The site on this LytTR family DNA-binding domain protein from Erythrobacteraceae posed a mixed chemical problem. Flexible, positively charged arginines lay beside a nonpolar patch built around a tryptophan, so a small binder had to face charged and oily surfaces at once. Every structure and binding effect described here was predicted by computation, not measured.

Target sequence: MMTPQRVRVIICLSFDCRAEPAEVDSFKSTLLADPKVRHAVEVSGAYDFMAEAVLSSMSAYQDFVQSLSEPLAKLVTRHEESFICKRFVRHRVEDTAIWVPAPQGYKRVDTRDIDKVSAEGDYMRIYSRGDSWLVHATMRSLEHRLNPDHFIRLNRSVIVRLSFIDFFVHEGRRWLVQLCDGTCERVSRTHVAQVCSALRFTSSIRERASPKP

Starting minibinder, 69 residues: HNFYYYMAMDMYKNMSPEEQEAAIEYAKDFLEEVDEAEEKGEEIDGEELELADFLTMLLIAADDYDANQ

Folding the sequences together gives this model.
């Protein structure tokens, strides 16, 4: 397995209040466009801006920092770079489960067992192993709790597990998925590209496949 | 059938980064309007449907192109 000596750094900046706002905005945009910068935030407190960068080596880090020397000298009153020594990620059981109402309390539904979530009025219906339950939640809140590596939103009303999709087809002017339980769901046009990407489907690859049914 | 995909790919790869961003934003906005109209049961004329088909392929092509950069 590859194990390059990658360098992960958090860069903290305080901008000079006398700096031209347009130049500060341009600098932020330049940083955010660089693929070495993974994400950034504007913050309050001792610093104004923090960015995480990943570099392939210490030498690459030194080149990256040197490339910033002119804007740092011109626009920034204080900066600090902190190397990330250890990352802590959330690994909790409640992140892998949703608790649903049941006749005698609440039932734990493992998110690995969820096939689909669909909107029903002010409630969301969660489908698992042929059963379903209503929960009082928003579609957005449930989407945030589901692993995007395994789930995808098809439209405003439906999230499905990728492995629960049996067919993805373009029929007439509509994009449809047929699920493993035989039901069909529409994919809104705004979500088609995401679904294609998640299934590793492209139009050129797909046109040679013939679904058996 | 894939004519729109290849046309969109050719157009997208020849756009500047700023034009690419604007094209994606325009496509998403237009397709959202079409999606909303269809949800309401409104009729959409054929020219708007053809543009929607093209812009759907533009978003697919843009994702494919950007993934290979």
């Amino acid at each position: 397995m590859m194990t390059p000596q990658r360098v992960r750094v958090i860069i903290c900046l305080s901008f000079d209040c006398r700096a031209e706002p347009a130049e500060v905005d341009s600098f932020k945009s330049t940083l955010l466009a660089d693929p070495k910068v993974r994400h950034a935030v504007e913050v309050s407190g001792a610093y104004d801006f923090m960015a995480e960068a990943v570099l392939s080596s210490m030498s690459a880090y030194q080149d990256f920092v040197q490339s910033l020397s002119e804007p740092l000298a011109k626009l920034v009153t204080r900066h600090e770079e902190s190397f990330i020594c250890k990352r802590f990620v959330r690994h909790r059981v409640e992140d892998t489960a949703i608790w649903v109402p049941a006749p005698q309390g609440y039932k734990r539904v493992d998110t690995r067992d969820i096939d689909k979530v669909s909107a029903e009025g002010d409630y969301m219906r969660i489908y698992s192993r042929g059963d379903s339950w209503l929960v009082h939640a928003t579609m957005r809140s449930l989407e945030h709790r589901l692993n995007p590596d395994h789930f995808i939103r098809l439209n405003r009303s439906v999230i499905v597990r990728l492995s629960f999709i049996d067919f993805f087809v373009h029929e007439g002017r509509r994009w449809l998925v047929q699920l493993c339980d035989g039901t069909c769901e529409r994919v809104s046009r705004t979500h088609v590209a995401q679904v294609c990407s998640a299934l590793r489907f492209t139009s050129s690859i797909r046109e040679r496949a013939s679904p058996k049914p | 059938h894939n004519f729109y995909y290849y046309m969109a790919m050719d157009m997208y790869k020849n756009m500047s980064p700023e034009e690419q961003e604007a094209a994606i934003e325009y496509a998403k906005d237009f397709l959202e309007e079409v999606d909303e109209a269809e949800e309401k049961g409104e009729e959409i004329d054929g020219e708007e449907l053809e543009l929607a088909d093209f812009l759907t392929m533009l978003l697919i092509a843009a994702d494919d192109y950007d993934a290979n950069q």

In the starting model, the binder's helix 2 met target R156 and the stretch from S188 to T190. Helix 3 turned acidic side chains toward target R173 and laid T56, M57 and I60 on the patch formed by target W175, V192, A193 and C196. Each trial was made from the best design so far, called the reference, and compared with it. The starting design was the first reference.

## Trial 1: V34→G/D53→I

Binder V34, on helix 2, had rested against target R189, while D53 on helix 3 had formed a salt bridge with target R173. The variant ranked far lower and could not be placed reliably on the target. Glycine removes a packing side chain and tends to loosen helices, and isoleucine cannot pair with a charge, so either change could have been responsible. Neither was kept.

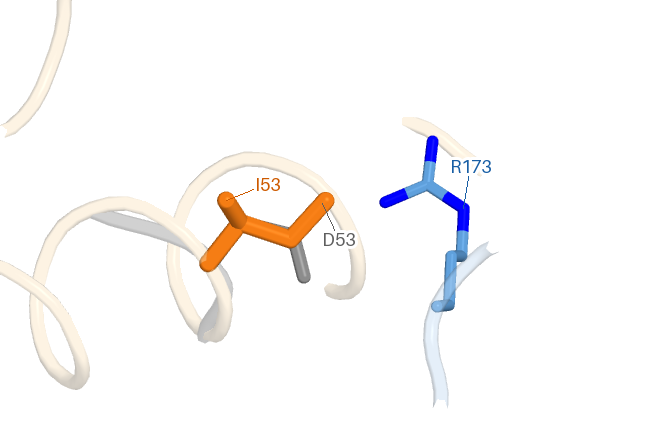
Binder D53→I near target R173, overlaid on the reference pose, with the old side chain gray, the new one orange and the target blue. Only one of the repeated predictions is pictured each time, with dashes for its possible hydrogen bonds; the text follows the consensus of the predictions, so the two can differ.

## Trial 2: L49→Q/D63→F

Both changes fell on helix 3. Binder L49 had lain against target R173 and hydrogen-bonded to it through the backbone, whereas D63 had only grazed target A193 and Q194. The pair underperformed in silico and was dropped. No dependable binding geometry emerged, though glutamine may have been a poorer partner than leucine for the arginine's hydrocarbon stem.

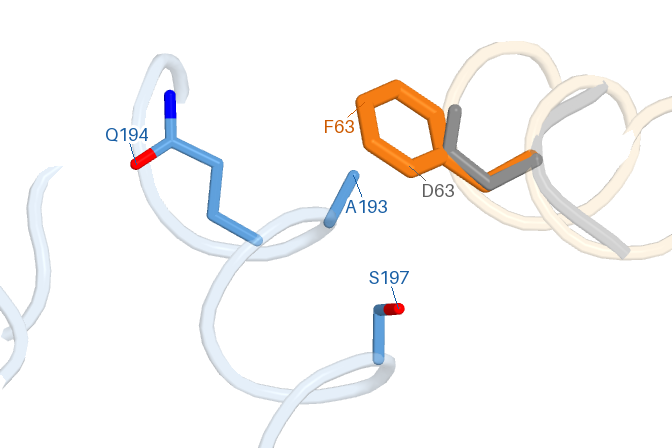
Binder D63→F, overlaid on the reference pose, with target A193, Q194 and S197.

## Trial 3: L31→T/L49→A/E50→I

Binder L31 on helix 2 had leaned on target R189, and L49 and E50 had held target R173 by packing and charge pairing, respectively. This combination was far inferior by the score, so the reference stood. Its position on the target was uncertain. Shrinking both leucines while removing an acid plausibly deprived both helices of their arginine contacts.

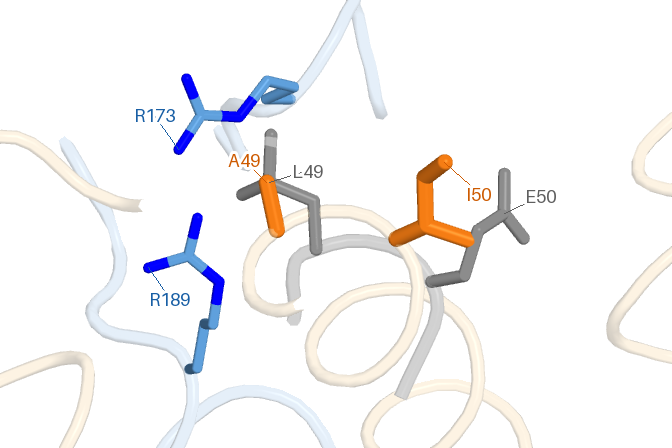
Binder L49→A/E50→I with target R173 and R189.

## Trial 4: L31→I/E50→D

Binder L31, the neighbor of target R189, became its isomer, and E50, paired with target R173, became a shorter acid. Together the changes were expected to hurt, and they were discarded. With no trustworthy model of the complex, contacts could not explain why. Even conservative changes alter shape: isoleucine branches closer to the backbone than leucine, and aspartate has less reach than glutamate.

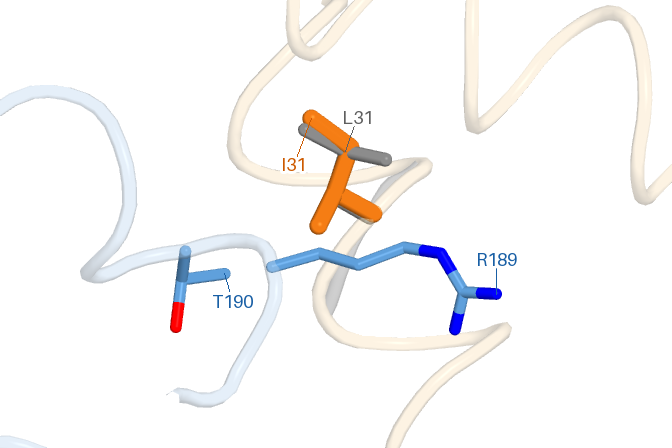
Binder L31→I, overlaid on the reference pose, with target R189 and T190.

## Trial 5: Y6→F/E36→M

Binder Y6 on helix 1 had brushed target S204, and E36 on helix 2 had made a salt bridge with target R156. The variant ranked about level with the reference and was not adopted. Neither new residue held a steady contact, but binder D64 gained a salt bridge to target R200. Either the bridge from position 36 was dispensable or the new one offset its loss.

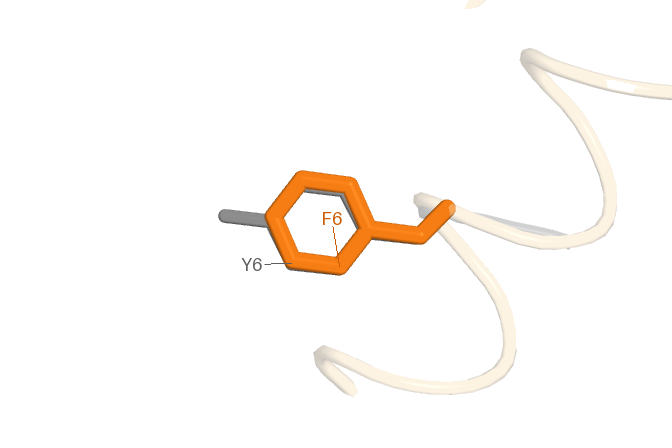
Binder Y6→F, with the reference overlaid on the new pose and no target residue near enough to draw.

## Trial 6: Y6→K/E36→Q/E39→Q

Binder Y6, at the edge of target S204, became basic. Binder E36, bridged to target R156, and E39, in faint contact with it, became neutral amides. The ranking was essentially unchanged, and the reference stayed. In a shifted pose, K6 had no lasting partner, Q36 only skimmed R156, and Q39 hydrogen-bonded to it. That neutral bond may have stood in for the lost charge pair.

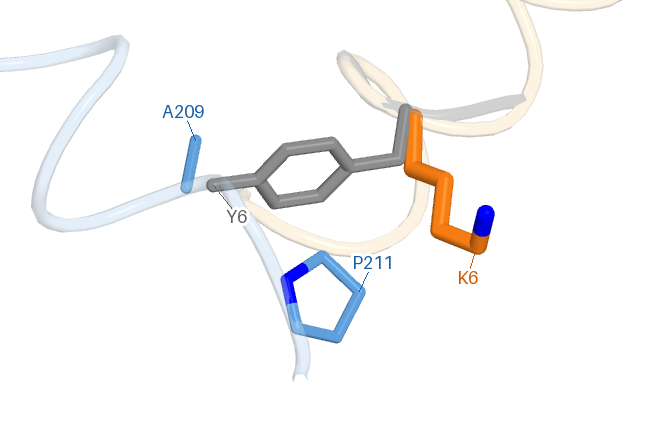
Binder Y6→K near target A209 and P211, with the reference overlaid on the new pose.

## Trial 7: N2→T/L31→F/E50→Q

Binder N2 on helix 1 had scarcely reached target E207, while L31 had packed against target R189 and E50 had paired with target R173. The variant underperformed by a wide margin in silico and was set aside. It settled into no clear pose. A bulky ring at 31 or the missing charge at 50 could account for this, but their effects could not be separated.

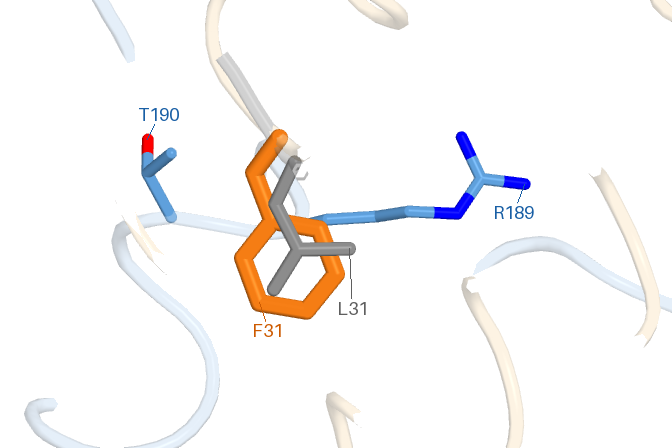
Binder L31→F, overlaid on the reference pose, with target R189 and T190.

## Trial 8: E38→Y/A52→R

Both binder positions faced target R189: E38 had formed a salt bridge from helix 2, and A52 had touched it lightly from helix 3. The result ranked lower and was not retained. Although no reliable complex was obtained, electrostatics suggested a reason, since the changes removed a negative charge and added a positive one beside a target arginine.

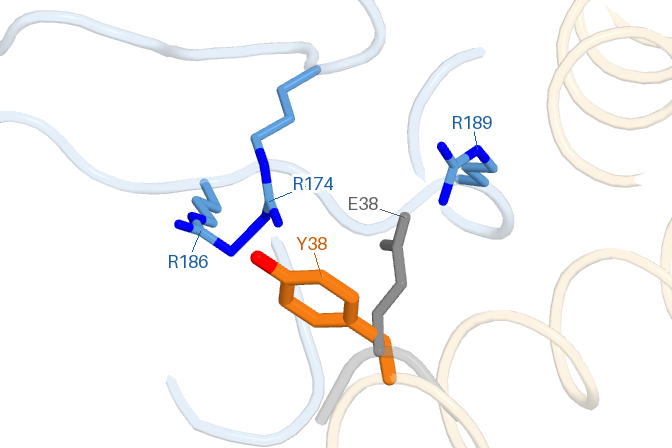
Binder E38→Y, overlaid on the reference pose, with target R174, R186 and R189.

## Trial 9: L31→I/D35→F/D63→I

Binder L31 had rested on target R189, and D63 had lain at the fringe of target A193 and Q194. Binder D35, on helix 2, had nestled against target S188 and R189, paired with the arginine's charge, and hydrogen-bonded to T190 and to the backbone of R189 and T190. By the score this variant was far inferior, and it was rejected. Its placement was unresolved. Phenylalanine can reproduce none of the aspartate's polar bonds, making it a likely contributor, though the other changes had also appeared in lower-ranked variants.

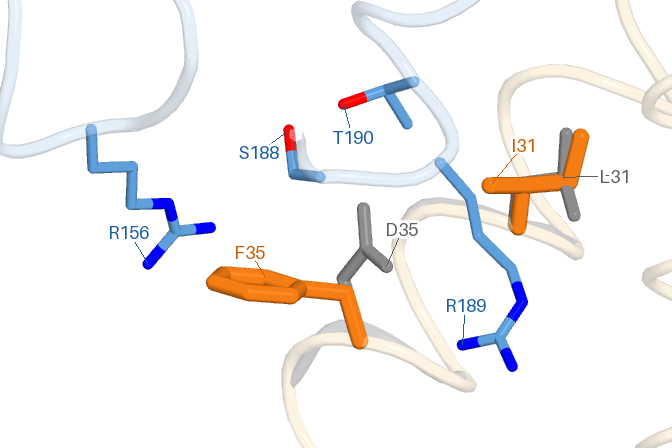
Binder L31→I/D35→F, overlaid on the reference pose, with target R156, S188, R189 and T190.

## Trial 10: K28→M/E39→D

On helix 2, binder K28 had made only glancing contact with target T190, as had E39 with target R156. This pair outperformed the reference in silico and replaced it. The binder shifted, with M28 packing against T190 and D39 forming a salt bridge to a different target arginine, R186. Methionine may suit threonine's methyl group while shedding a positive charge near a basic surface, and the shorter acid may fit the new geometry. Either or both could have supplied the gain.

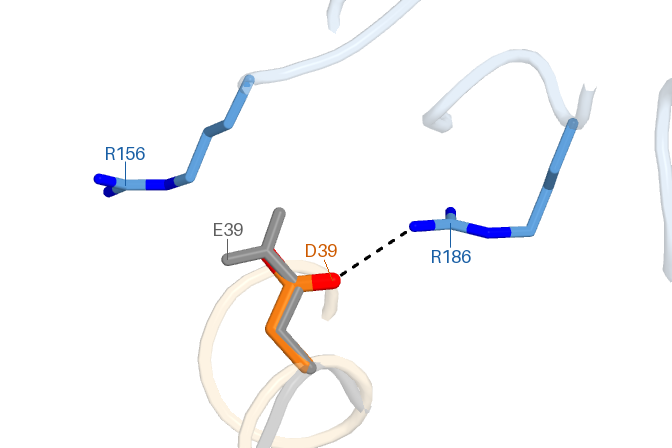
Binder E39→D near target R156 and R186, with the earlier binder overlaid on the new pose.

## Trial 11: E21→R/M57→Y/D63→K

Binder E21 on helix 2 had paired with target R6. On helix 3, M57 had lain on target W175, and D63 had grazed target A193, Q194 and S197. The variant ranked higher and became the reference. The pose moved again, leaving R21 without a steady partner. Y57 packed against target W175 and H170 and hydrogen-bonded to the histidine, while K63 settled against A193 and Q194. Tyrosine's ring and hydroxyl probably suited this aromatic, partly polar corner, and lysine's long chain could reach farther than aspartate, but no change was tested alone.

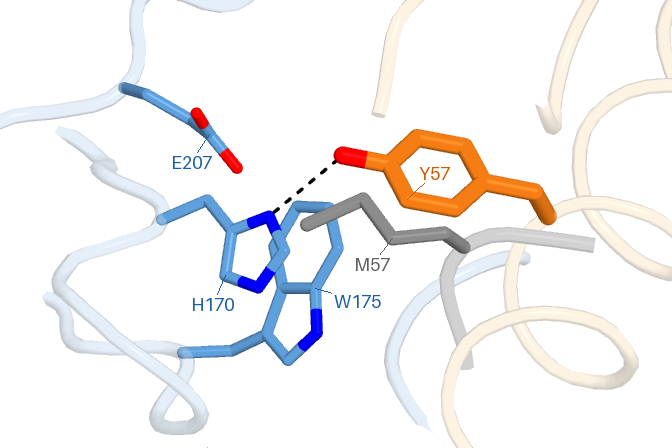
Binder M57→Y with target H170, W175 and E207.

## Trial 12: H1→Q/I60→F

The binder's terminal H1 had brushed target H170 and E207, and I60 had sat among target W175, V192, A193 and C196. These changes were expected to hurt greatly and went no further. Q1 held no stable contact, F60 packed only against C196, and binder V34 lost its packing on target R189. A rigid ring probably fitted the patch poorly and disturbed the neighboring helix, suggesting that hydrophobicity alone was not enough.

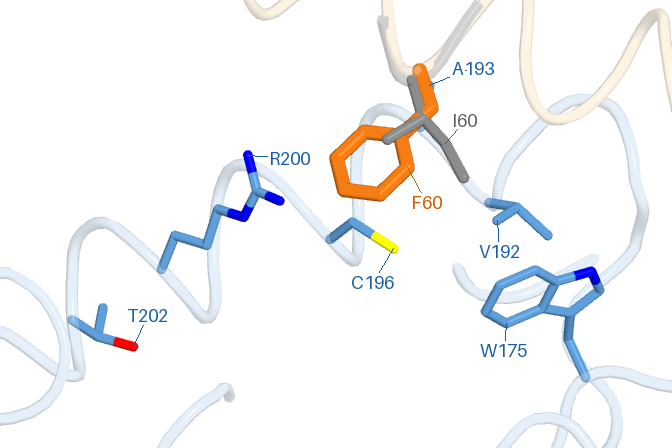
Binder I60→F with target W175, V192, A193, C196, R200 and T202.

## Trial 13: L49→Y/I60→R

Binder L49 had supported target R173, and I60 had covered the nonpolar patch. The variant proved inferior by the score, leaving the reference in place. In an altered pose, Y49 still lay against R173 but lacked the backbone hydrogen bond. R60 kept target V192, A193 and C196 and bridged to target E207, but no longer packed on W175. Binder K63 also gained packing against target S197. The added contacts apparently did not repay what was lost.

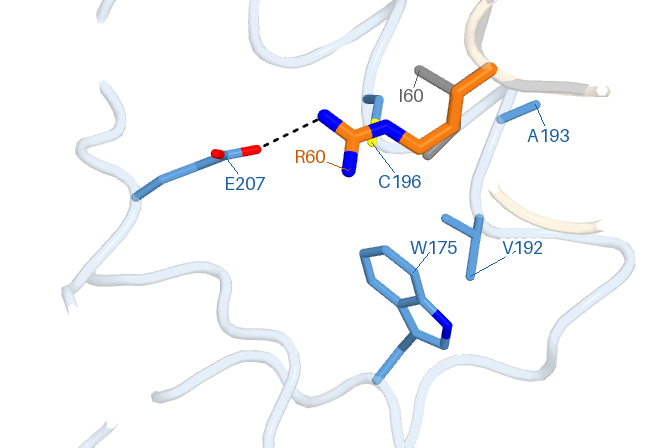
Binder I60→R near target W175, V192, A193, C196 and E207, with the reference overlaid on the new pose.

## Trial 14: L58→F/N68→A

Neither L58 nor N68, both on the binder's helix 3, had touched the target consistently. The changes were expected to help, and both entered the reference. The new residues also lacked steady target contacts, although binder K63 now packed against target S197. That contact had appeared in the previous, lower-ranked variant too, so it explained little by itself. Better internal packing or alanine's preference for helices might have steadied the binder.

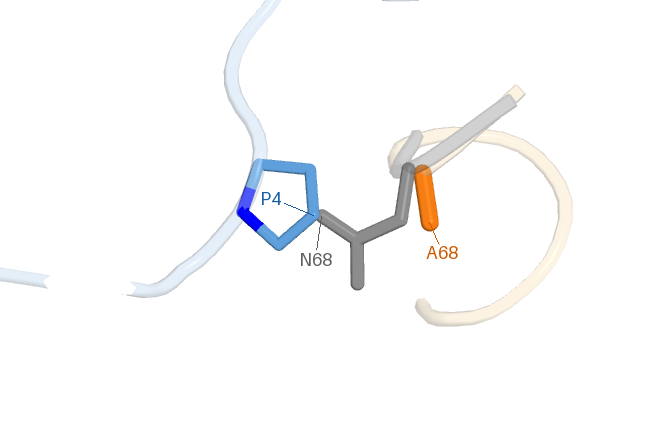
Binder N68→A near target P4, with the earlier binder overlaid on the new pose.

## Trial 15: E36→D/G46→E/E50→D

Binder E36 and E50 had formed salt bridges with target R156 and R173, respectively, while G46 on helix 3 had no regular partner. Ranking higher, this variant took over as the reference. Both shortened acids kept their bridges, and E46 added another to R173. The extra charge pair, or replacing glycine in a helix, was a plausible cause. E50→D had also been part of the lower-ranked trial 4, a reminder that a group's outcome need not apply to each member.

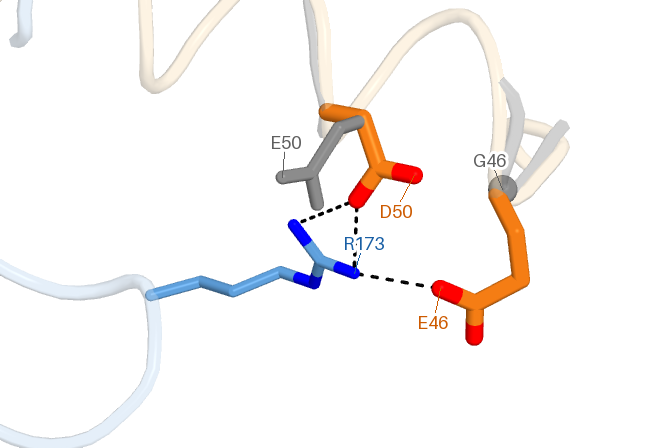
Binder G46→E/E50→D near target R173, with the earlier binder overlaid on the new pose.

## Trial 16: N2→Q/I24→V

In the reference, neither binder N2 on helix 1 nor I24 on helix 2 had a persistent target contact. The variant performed about the same in silico and was not carried forward. Q2 and V24 likewise found no steady partner, consistent with mild changes outside the interface.

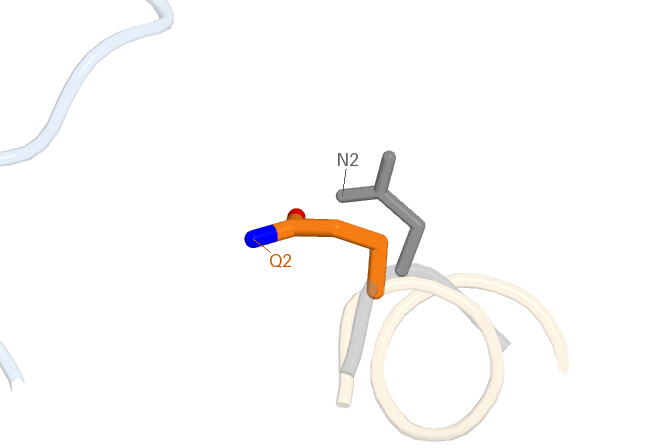
Binder N2→Q, with the reference overlaid on the new pose and no target residue near enough to draw.

## The resulting design

The best design was that of trial 15, which carried E21→R/K28→M/E36→D/E39→D/G46→E/E50→D/M57→Y/L58→F/D63→K/N68→A. It ranked far higher than the start, and its interface was predicted with confidence.

Final sequence: HNFYYYMAMDMYKNMSPEEQRAAIEYAMDFLEEVDDAEDKGEEIDEEELDLADFLTYFLIAAKDYDAAQ

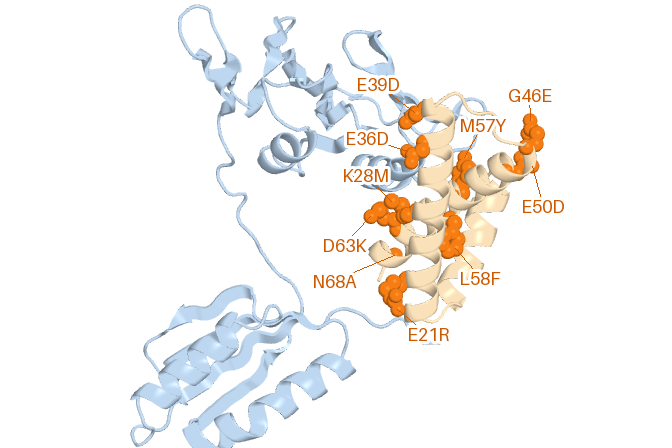
The whole final complex, with the target pale blue, the binder pale orange and side chains that differ from the start as orange spheres.

## What this target wants

The predictions favored binder acids facing the target's arginines: D35 and E38 at R189, D36 at R156, D39 at R186, and E46, D50 and D53 around R173. D35 also engaged the target backbone, whereas the acid at 36 appeared replaceable. Nonpolar binder residues accompanied these charges, with L31 and V34 along target R189, L49 along R173 and M28 on T190.

At the target's W175 patch, the models favored binder T56 and a compact, branched I60, flanked by a hydrogen-bonding aromatic at 57 for target H170 and a long lysine at 63 for target A193 and S197. They disfavored variants that put a ring or a charge at 60, replaced L31 or L49, placed glycine at 34 or arginine at 52, or removed the acid at 35, 38, 50 or 53. Because every change was tried in company, each of these preferences remains an inference about predicted binding.